The starting design is an antibody Fv modelled against the omega subunit of DNA-directed RNA polymerase from a Limisphaerales bacterium.

Target: MNPELCKKALEKIGDPNLLVNLVSRRARQLRAGVGPLGRPFIPDATNLSLEDIALKEIIEGRITYEYVDEKETEKKGRKRLKF

Starting design: VH: QVQLVQSGAEVKKPGSSVKVSCKASGGKFRLGYIGWVRQAPGQGLEWVGSVLANIGTANYARKFQGRVTITADKSSNIAYMELTSLRFEDTAVYYCARRPPGSGEITIVALGYPLGVWGQGTTVTVSS VL: QSALTQPPSASGSPGQSVTISCTGTYNDIGYYDFVSWYQQHAGKVPKLMIFEVSKRPSGVPDRFSGSKSGNTASLTVSGLQAEDEADYYCSSGSDNPDRTVFGGGTKLTVL

Modelled complex:
């Protein structure tokens, strides 16, 4: 992962553990390459690692995270990722 | 379930500005993607802009660039849309909307996000 | 003028099928799979009927279906019922400055 991209993305997300989880999940979606989330949301993704694509998507406001409502998970604010 | 409740109707003069609020209610809610869509009388839906509340990034339709500011206050769960230099053609119902409820605790919010939960709308009338 | 082109009207008799088209650019429709369809009854707020081209939210009957071919998305309403009379709008995501674009809307009349 590019350290400058990590720093900028962390400024947006605010939590390093959450950032790692989001980047990991997004990279898996990009690696699978299927469905509407399987494509990069930035225009110049050529020659970028999947993790750097995810970081740029966060920095440019193309992706973020959102907590589901409390009735679905019983764990408000918990970083349990279920995509 | 989360509801989006908007501020009341406004009557404004040309050249003035309006700030419409959109508050999440009916449960614990953290804003993510909030989109703003307007509808002039007898007309279709028109995207005004959006904000990704968790990271503070806003995007605006080119038509409104320079006249619209969309923000979110995460502590109060309120998003705002401010439109300046109002014209008669800005007369419309202004809606806020967000993605449908997801499954799982954290969901990636992406470009072109569908709008499943809508506020009741705020009528803004621009007249002299 | 809207960025996505829809026919201004469509009609069908009860029990029939009607298809509403939504045409855009490669960047608006062809490349991404972010087409959504909204139903709006007169005086009501819009309701999401289809997202991600063909997925239905919970509570939307399966007689509403979506598809895409090239730069054209389609909403098909089969088994047409009186309550389907409404305005229908497509939307799509874009990576251009207008991140979301709407069609001009189609007034569906049930005869």
């Amino acid at each position: 992962m590019n350290p400058e991209l990590c720093k900028k993305a962390l400024e947006k997300i605010g939590d390093p553990n959450l950032l790692v989880n989001l980047v990991s999940r997004r990279a898996r979606q990009l690696r699978a390459g299927v469905g509407p989330l399987g494509r990069p949301f930035i225009p110049d993704a050529t020659n970028l690692s999947l993790e750097d694509i995810a970081l740029k998507e966060i920095i440019e406001g193309r992706i973020t995270y959102e907590y589901v409502d409390e009735k679905e998970t019983e764990k408000k604010g918990r970083k349990r990722l279920k995509f | 379930q989360v509801q989006l409740v908007q501020s009341g109707a406004e009557v404004k003069k040309p050249g003035s500005s309006v700030k419409v609020s959109c508050k999440a209610s009916g449960g614990k809610f953290r804003l993510g993607y909030i989109g703003w869509v307007r509808q002039a009388p007898g007309q279709g839906l028109e995207w005004v802009g959006s904000v990704l509340a968790n990271i503070g990034t806003a995007n605006y339709a080119r038509k409104f660039q320079g006249r619209v500011t969309i923000t979110a206050d995460k502590s109060s769960n309120i998003a705002y849309m401010e439109l300046t230099s109002l014209r008669f053609e800005d007369t419309a119902v202004y809606y806020c909307a967000r993605r449908p409820p997801g499954s799982g605790e954290i969901t990636i919010v992406a470009l072109g996000y569908p709008l499943g939960v809508w506020g009741q709308g705020t009528t803004v009338t621009v007249s002299s | 003028q809207s960025a996505l082109t829809q026919p201004p009207s469509a009609s069908g008799s009860p029990g029939q099928s009607v298809t509403i088209s939504c045409t855009g650019t490669y960047n608006d429709i062809g490349y991404y799979d972010f087409v959504s369809w909204y139903q709006q009854h007169a005086g009501k707020v819009p309701k999401l009927m289809i997202f991600e081209v063909s997925k239905r939210p919970s509570g939307v009957p399966d007689r509403f279906s979506g598809s895409k071919s090239g730069n054209t998305a389609s909403l098909t309403v089969s088994g047409l019922q009186a309550e389907d009379e409404a305005d229908y709008y497509c939307s799509s995501g874009s990576d251009n400055p207008d991140r979301t674009v709407f069609g001009g809307g189609t007034k569906l009349t049930v005869l």

Numbering runs sequentially along each chain. In CDR-H3, heavy-chain T107, V109 and L111 pair backbone to backbone with target E66, T64 and R62, while heavy-chain R98 and R99 form salt bridges with target E66. CDR-H1 and CDR-H2 flank this strand, and the light chain covers the target loop from P36 to F41. Structures are computed, and every verdict on binding comes from prediction rather than measurement. Each mutant is compared with the parent sequence, the best design so far.

## Mutant 1

Q: Is light-chain F34L predicted to enhance affinity, harm it or be neutral?

A: Neutral. In CDR-L1, phenylalanine rests against target P36 and F41, whereas the smaller leucine only grazes F41. Light-chain P97 gains contact with target R62, perhaps compensating. The parent sequence stays.

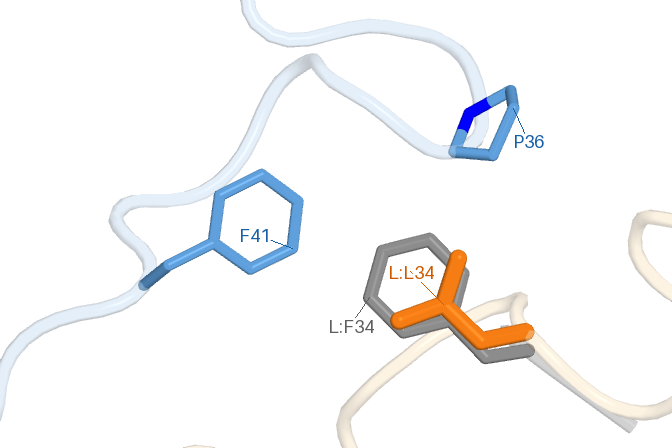
Light-chain F34L near target P36 and F41, with the old side chain gray, the new one orange and target residues blue. Dashes in these pictures mark polar contacts in a single prediction; the text follows the consensus of the predictions, so the two can differ.

## Mutant 2

Q: What affinity change is expected from heavy-chain N54R and L111I with light-chain Y31D?

A: None to speak of. Arginine still lies against target Y65 but loses asparagine's hydrogen bond, and isoleucine keeps the backbone bond to target R62. Aspartate gives up tyrosine's hold on target R39. A new backbone hydrogen bond from heavy-chain Y33 to target E66 may offset these losses. Nothing is kept.

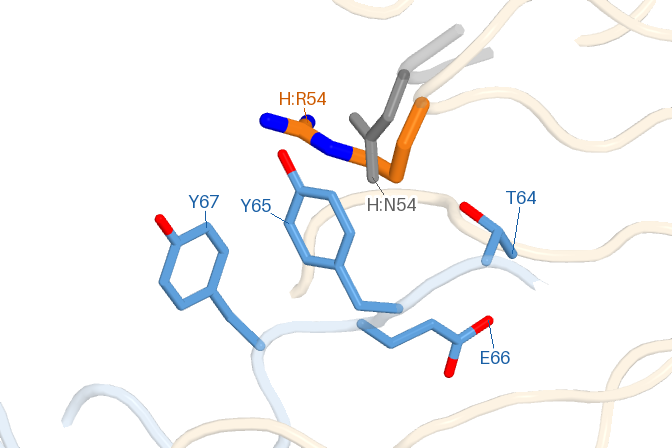
Heavy-chain N54R beside target T64 through Y67.

## Mutant 3

Q: Where do heavy-chain L111P and Y113G with light-chain D33W place predicted binding?

A: Ahead of the parent sequence. Proline trades a backbone bond with target R62 for packing and may stiffen CDR-H3. Neither residue at heavy-chain 113 makes steady contact. Tryptophan offers target P36 a broader nonpolar face than aspartate, and light-chain Y31 gains a hydrogen bond to target P40's backbone. Credit cannot be divided here, and all three edits carry forward.

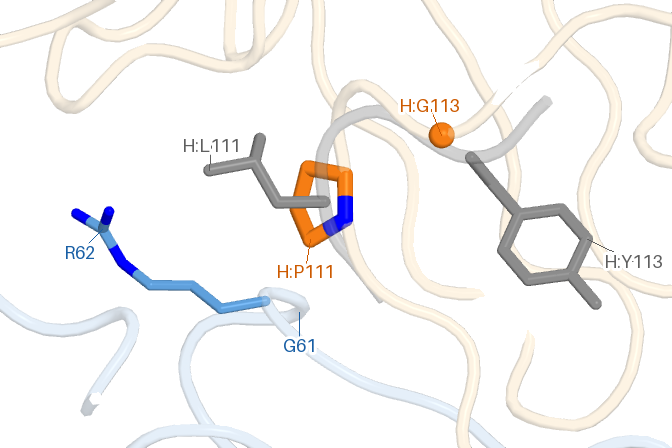
Heavy-chain L111P and Y113G with target G61 and R62.

## Mutant 4

Q: Suppose heavy-chain G102D is introduced. What happens to modelled binding?

A: Probably little. This CDR-H3 glycine only brushes target E66 and V68, and aspartate brushes V68, so the added charge seems to find no partner. Light-chain R99 loses contact with target R62. The edit is dropped.

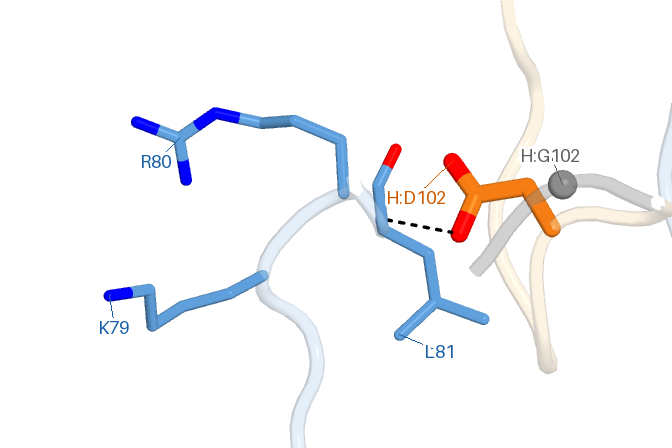
Heavy-chain G102D with target K79, R80 and L81.

## Mutant 5

Q: How would you classify the predicted effect of heavy-chain P100F and V109P with light-chain E52Q?

A: Strongly detrimental. No reliable pose emerges. In the parent sequence, heavy-chain P100 touches target F83, light-chain E52 touches target P36, and heavy-chain V109 pairs with target T64's backbone. Proline lacks an amide hydrogen and could break that pairing, though no edit is isolated. All are discarded.

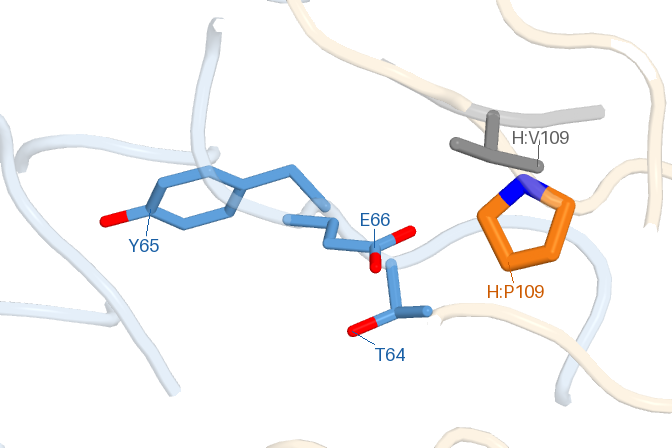
Heavy-chain V109P beside target T64, Y65 and E66.

## Mutant 6

Q: What is the expected affinity change for heavy-chain P101D and I108V with light-chain Y31W?

A: A decrease, with a pose too uncertain to read. Heavy-chain P101 has no steady contact but may shape CDR-H3. Valine could weaken isoleucine's packing on target I63, and tryptophan could disturb tyrosine's bonds to target R39 and P40. The parent sequence stands.

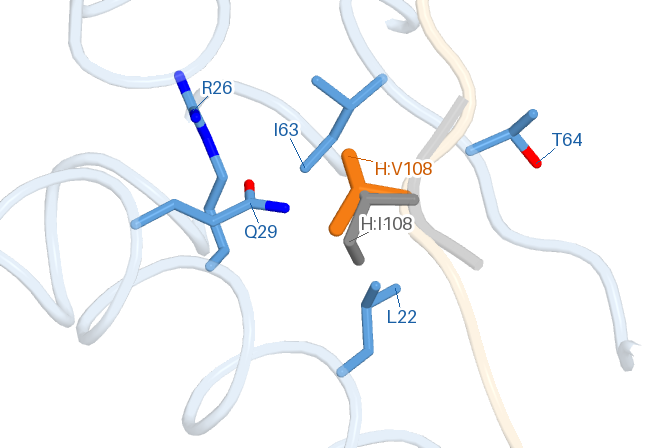
Heavy-chain I108V among target L22, R26, Q29, I63 and T64.

## Mutant 7

Q: Where does heavy-chain R30L stand in predicted binding?

A: Level with the parent sequence. Leucine loses this CDR-H1 arginine's packing on target Y67, while heavy-chain I108 picks up target Q29. The arginine appears dispensable, but the edit is not adopted.

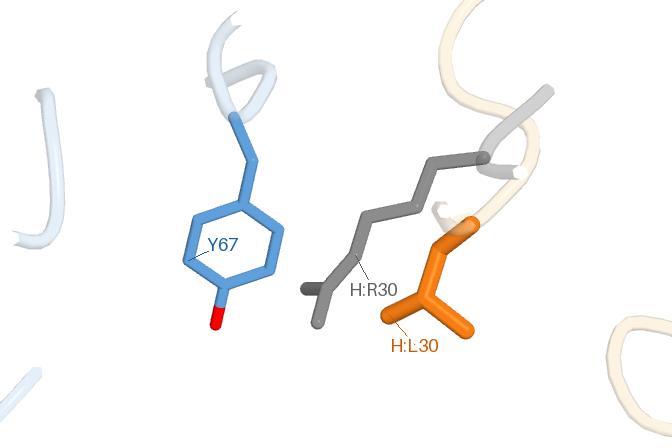
Heavy-chain R30L near target Y67.

## Mutant 8

Q: If heavy-chain E105G is made, how does modelled binding respond?

A: It likely improves. Glycine sacrifices a salt bridge with target R25 but keeps the backbone bond to target V68. The pose shifts, and heavy-chain I106 gains packing on target Y65. Added flexibility may let CDR-H3 settle better along the strand. The edit joins the parent sequence.

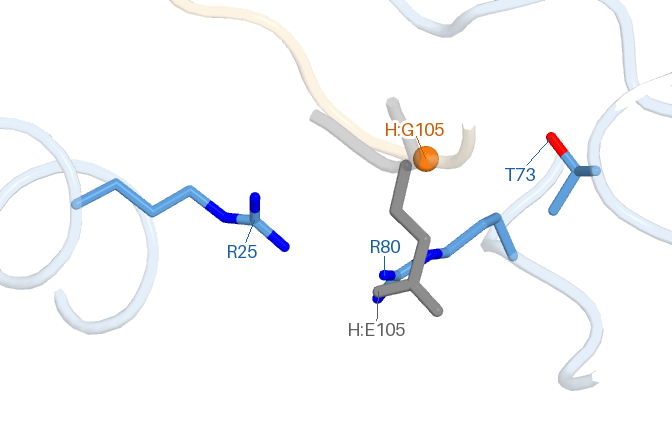
Heavy-chain E105G with target R25, T73 and R80.

## Mutant 9

Q: Are heavy-chain Y33N and N54S with light-chain F34H predicted to be enhancing, neutral or detrimental?

A: Detrimental. Heavy-chain 33 has no steady contact either way. Serine hydrogen-bonds to target T64 instead of Y65's backbone, and the more polar histidine keeps target P36 but loses L37. Packing on target T64, G61 and R39 also disappears elsewhere, suggesting a generally looser fit. None is retained.

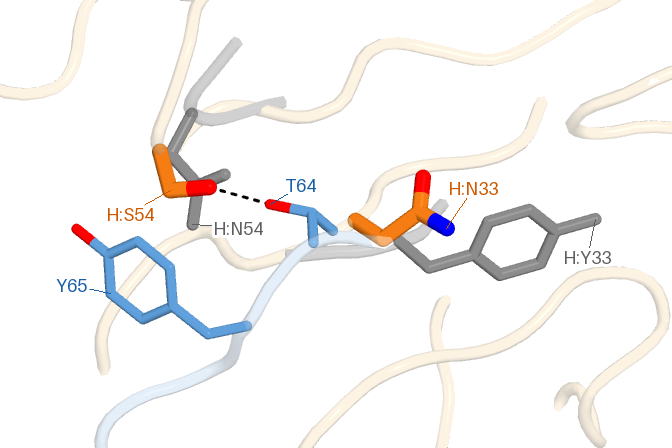
Heavy-chain N54S and Y33N with target T64 and Y65.

## Mutant 10

Q: What change in affinity is expected from heavy-chain K28R, R30I and L52G?

A: An increase. Where lysine scarcely reaches the target, arginine forms a salt bridge with D69 and both packs against and hydrogen-bonds to Y67. Isoleucine only skims target E66 and Y67, and glycine surrenders leucine's packing on target G61, I63 and T64. The new arginine's reach is a plausible but untested cause. All three are kept.

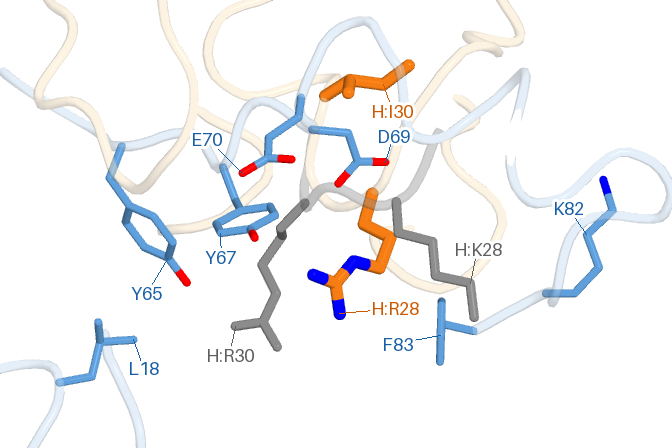
Heavy-chain K28R and R30I near target Y65, Y67, D69 and E70.

## Mutant 11

Q: How does heavy-chain G112H compare with the parent sequence in predicted binding?

A: It falls behind. Neither residue steadily touches the target, so contacts do not explain the loss. CDR-H3 may need glycine's small size or backbone freedom here, and glycine stays.

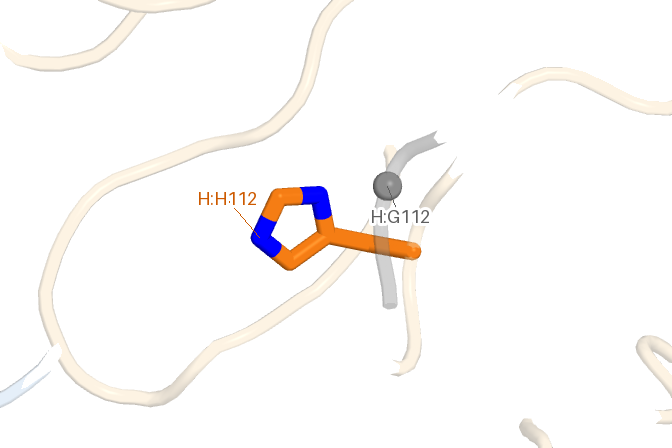
Heavy-chain G112H, with no target residue close enough to draw.

## Mutant 12

Q: Suppose light-chain W33D restores the starting residue. What happens to modelled binding?

A: It probably weakens. Tryptophan, now against target F41, gives way to aspartate against P36. Light-chain Y32 gains contacts with target P40 and F41, yet these do not make up the difference. This nonpolar patch seems to prefer a large ring to a charge, so tryptophan remains.

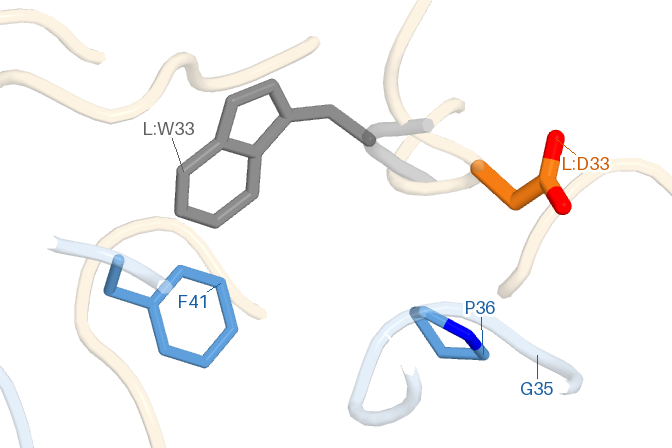
Light-chain W33D with target G35, P36 and F41.

## Mutant 13

Q: How would you classify heavy-chain R99N for predicted affinity?

A: Enhancing. A salt bridge with target E66 becomes a hydrogen bond. Heavy-chain R28 and I30 gain backbone bonds to target D69 and Y67, and I30 packs on Y65, although contacts with target I13 and L22 are lost elsewhere. The shorter polar side chain may let CDR-H1 close on the strand. The edit carries forward.

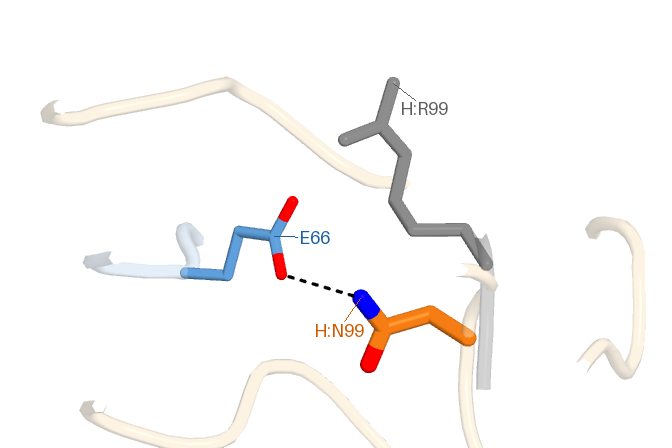
Heavy-chain R99N beside target E66.

## Mutant 14

Q: What is the expected affinity change for heavy-chain G52L and A110G with light-chain W33D?

A: A decrease. Leucine recovers packing on target G61 and T64, but glycine loses alanine's snug contact with target F41, and CDR-H3 contacts rearrange. Aspartate still meets target P36. Since W33D alone was unfavorable in mutant 12, it may account for the drop. The parent sequence is unchanged.

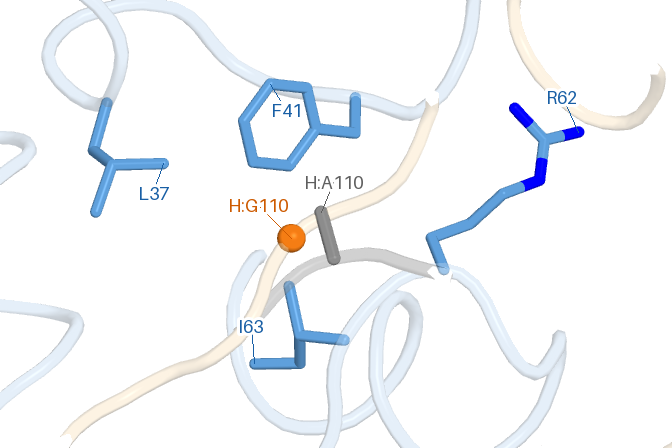
Heavy-chain A110G among target L37, F41, R62 and I63.

## Mutant 15

Q: Where does heavy-chain N99F rank in predicted binding?

A: Far behind the parent sequence. Phenylalanine cannot replace the hydrogen bond to target E66 and only grazes target F83. Heavy-chain R28, I30 and N54 also lose contacts with target D69, Y65 and T64. A bulky nonpolar ring seems ill suited beside this carboxylate, and asparagine stays.

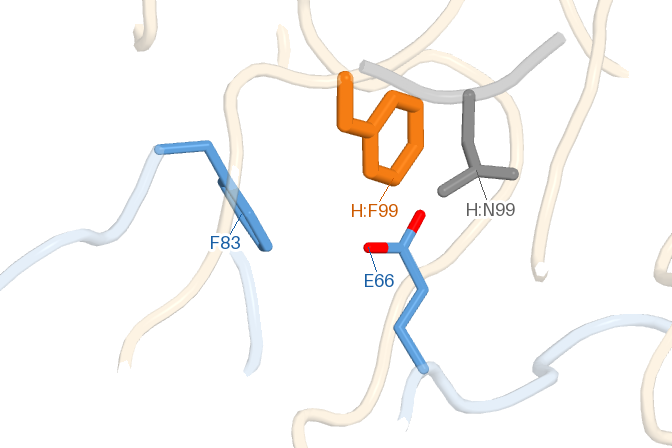
Heavy-chain N99F with target E66 and F83.

## Mutant 16

Q: If heavy-chain I55L, G104A and I108F are introduced, what becomes of modelled binding?

A: It likely weakens sharply. Leucine swaps target K12 for I13, alanine packs on target E70 and T73, and phenylalanine adds target L22 and Q29 to isoleucine's contacts. Heavy-chain I30 and P111, however, lose target Y65 and I63. Extra bulk may push the loops off the strand, though no single edit can be blamed. All are rejected.

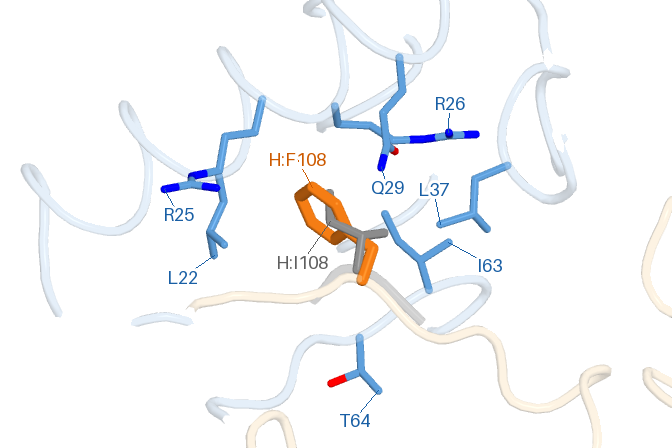
Heavy-chain I108F among target L22, R25, R26, Q29 and I63.

## The resulting design

The best design is mutant 13, predicted to bind far better than the start, with a confidently modelled interface. It carries heavy-chain K28R, R30I, L52G, R99N, E105G, L111P and Y113G, plus light-chain D33W.

Final design: VH: QVQLVQSGAEVKKPGSSVKVSCKASGGRFILGYIGWVRQAPGQGLEWVGSVGANIGTANYARKFQGRVTITADKSSNIAYMELTSLRFEDTAVYYCARNPPGSGGITIVAPGGPLGVWGQGTTVTVSS VL: QSALTQPPSASGSPGQSVTISCTGTYNDIGYYWFVSWYQQHAGKVPKLMIFEVSKRPSGVPDRFSGSKSGNTASLTVSGLQAEDEADYYCSSGSDNPDRTVFGGGTKLTVL

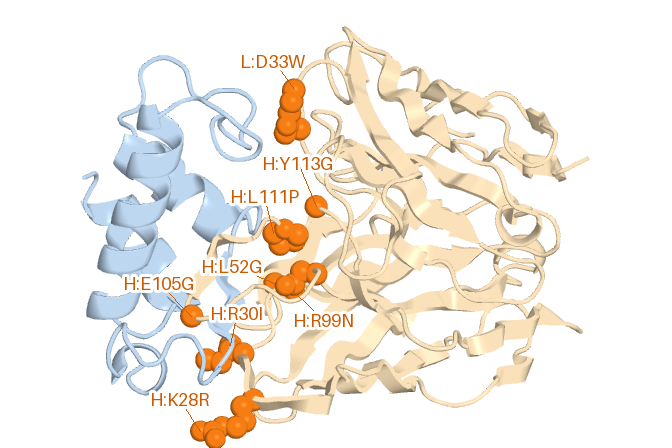
The final complex, with the target pale blue, the binder pale orange and side chains that differ from the start as orange spheres.

## What this target wants

The predictions favor backbone pairing along target T64 to D69, supplied by heavy-chain V109, T107 and G105 together with I30 and R28. Target E66 suits polar partners: arginine at heavy-chain 98 and the compact asparagine at 99. Heavy-chain R28 also complements the charge of target D69.

Nonpolar packing surrounds this pairing. Heavy-chain I106 and I108 meet target Y65, I63 and the R25 helix, while heavy-chain A110 and the aromatic light-chain residues 31 to 34 cover the target loop from P36 to F41. Tryptophan is preferred to aspartate at light-chain 33, and glycine does best among the residues tried at heavy-chain 105 and 112.

The predictions disfavor phenylalanine at heavy-chain 99, histidine at heavy-chain 112 and aspartate at light-chain 33. Proline at heavy-chain 109 and resizing heavy-chain I108 also look risky, though both appear only in combinations. Extra contacts or salt bridges do not guarantee a predicted gain, and a close fit along the strand appears to matter more.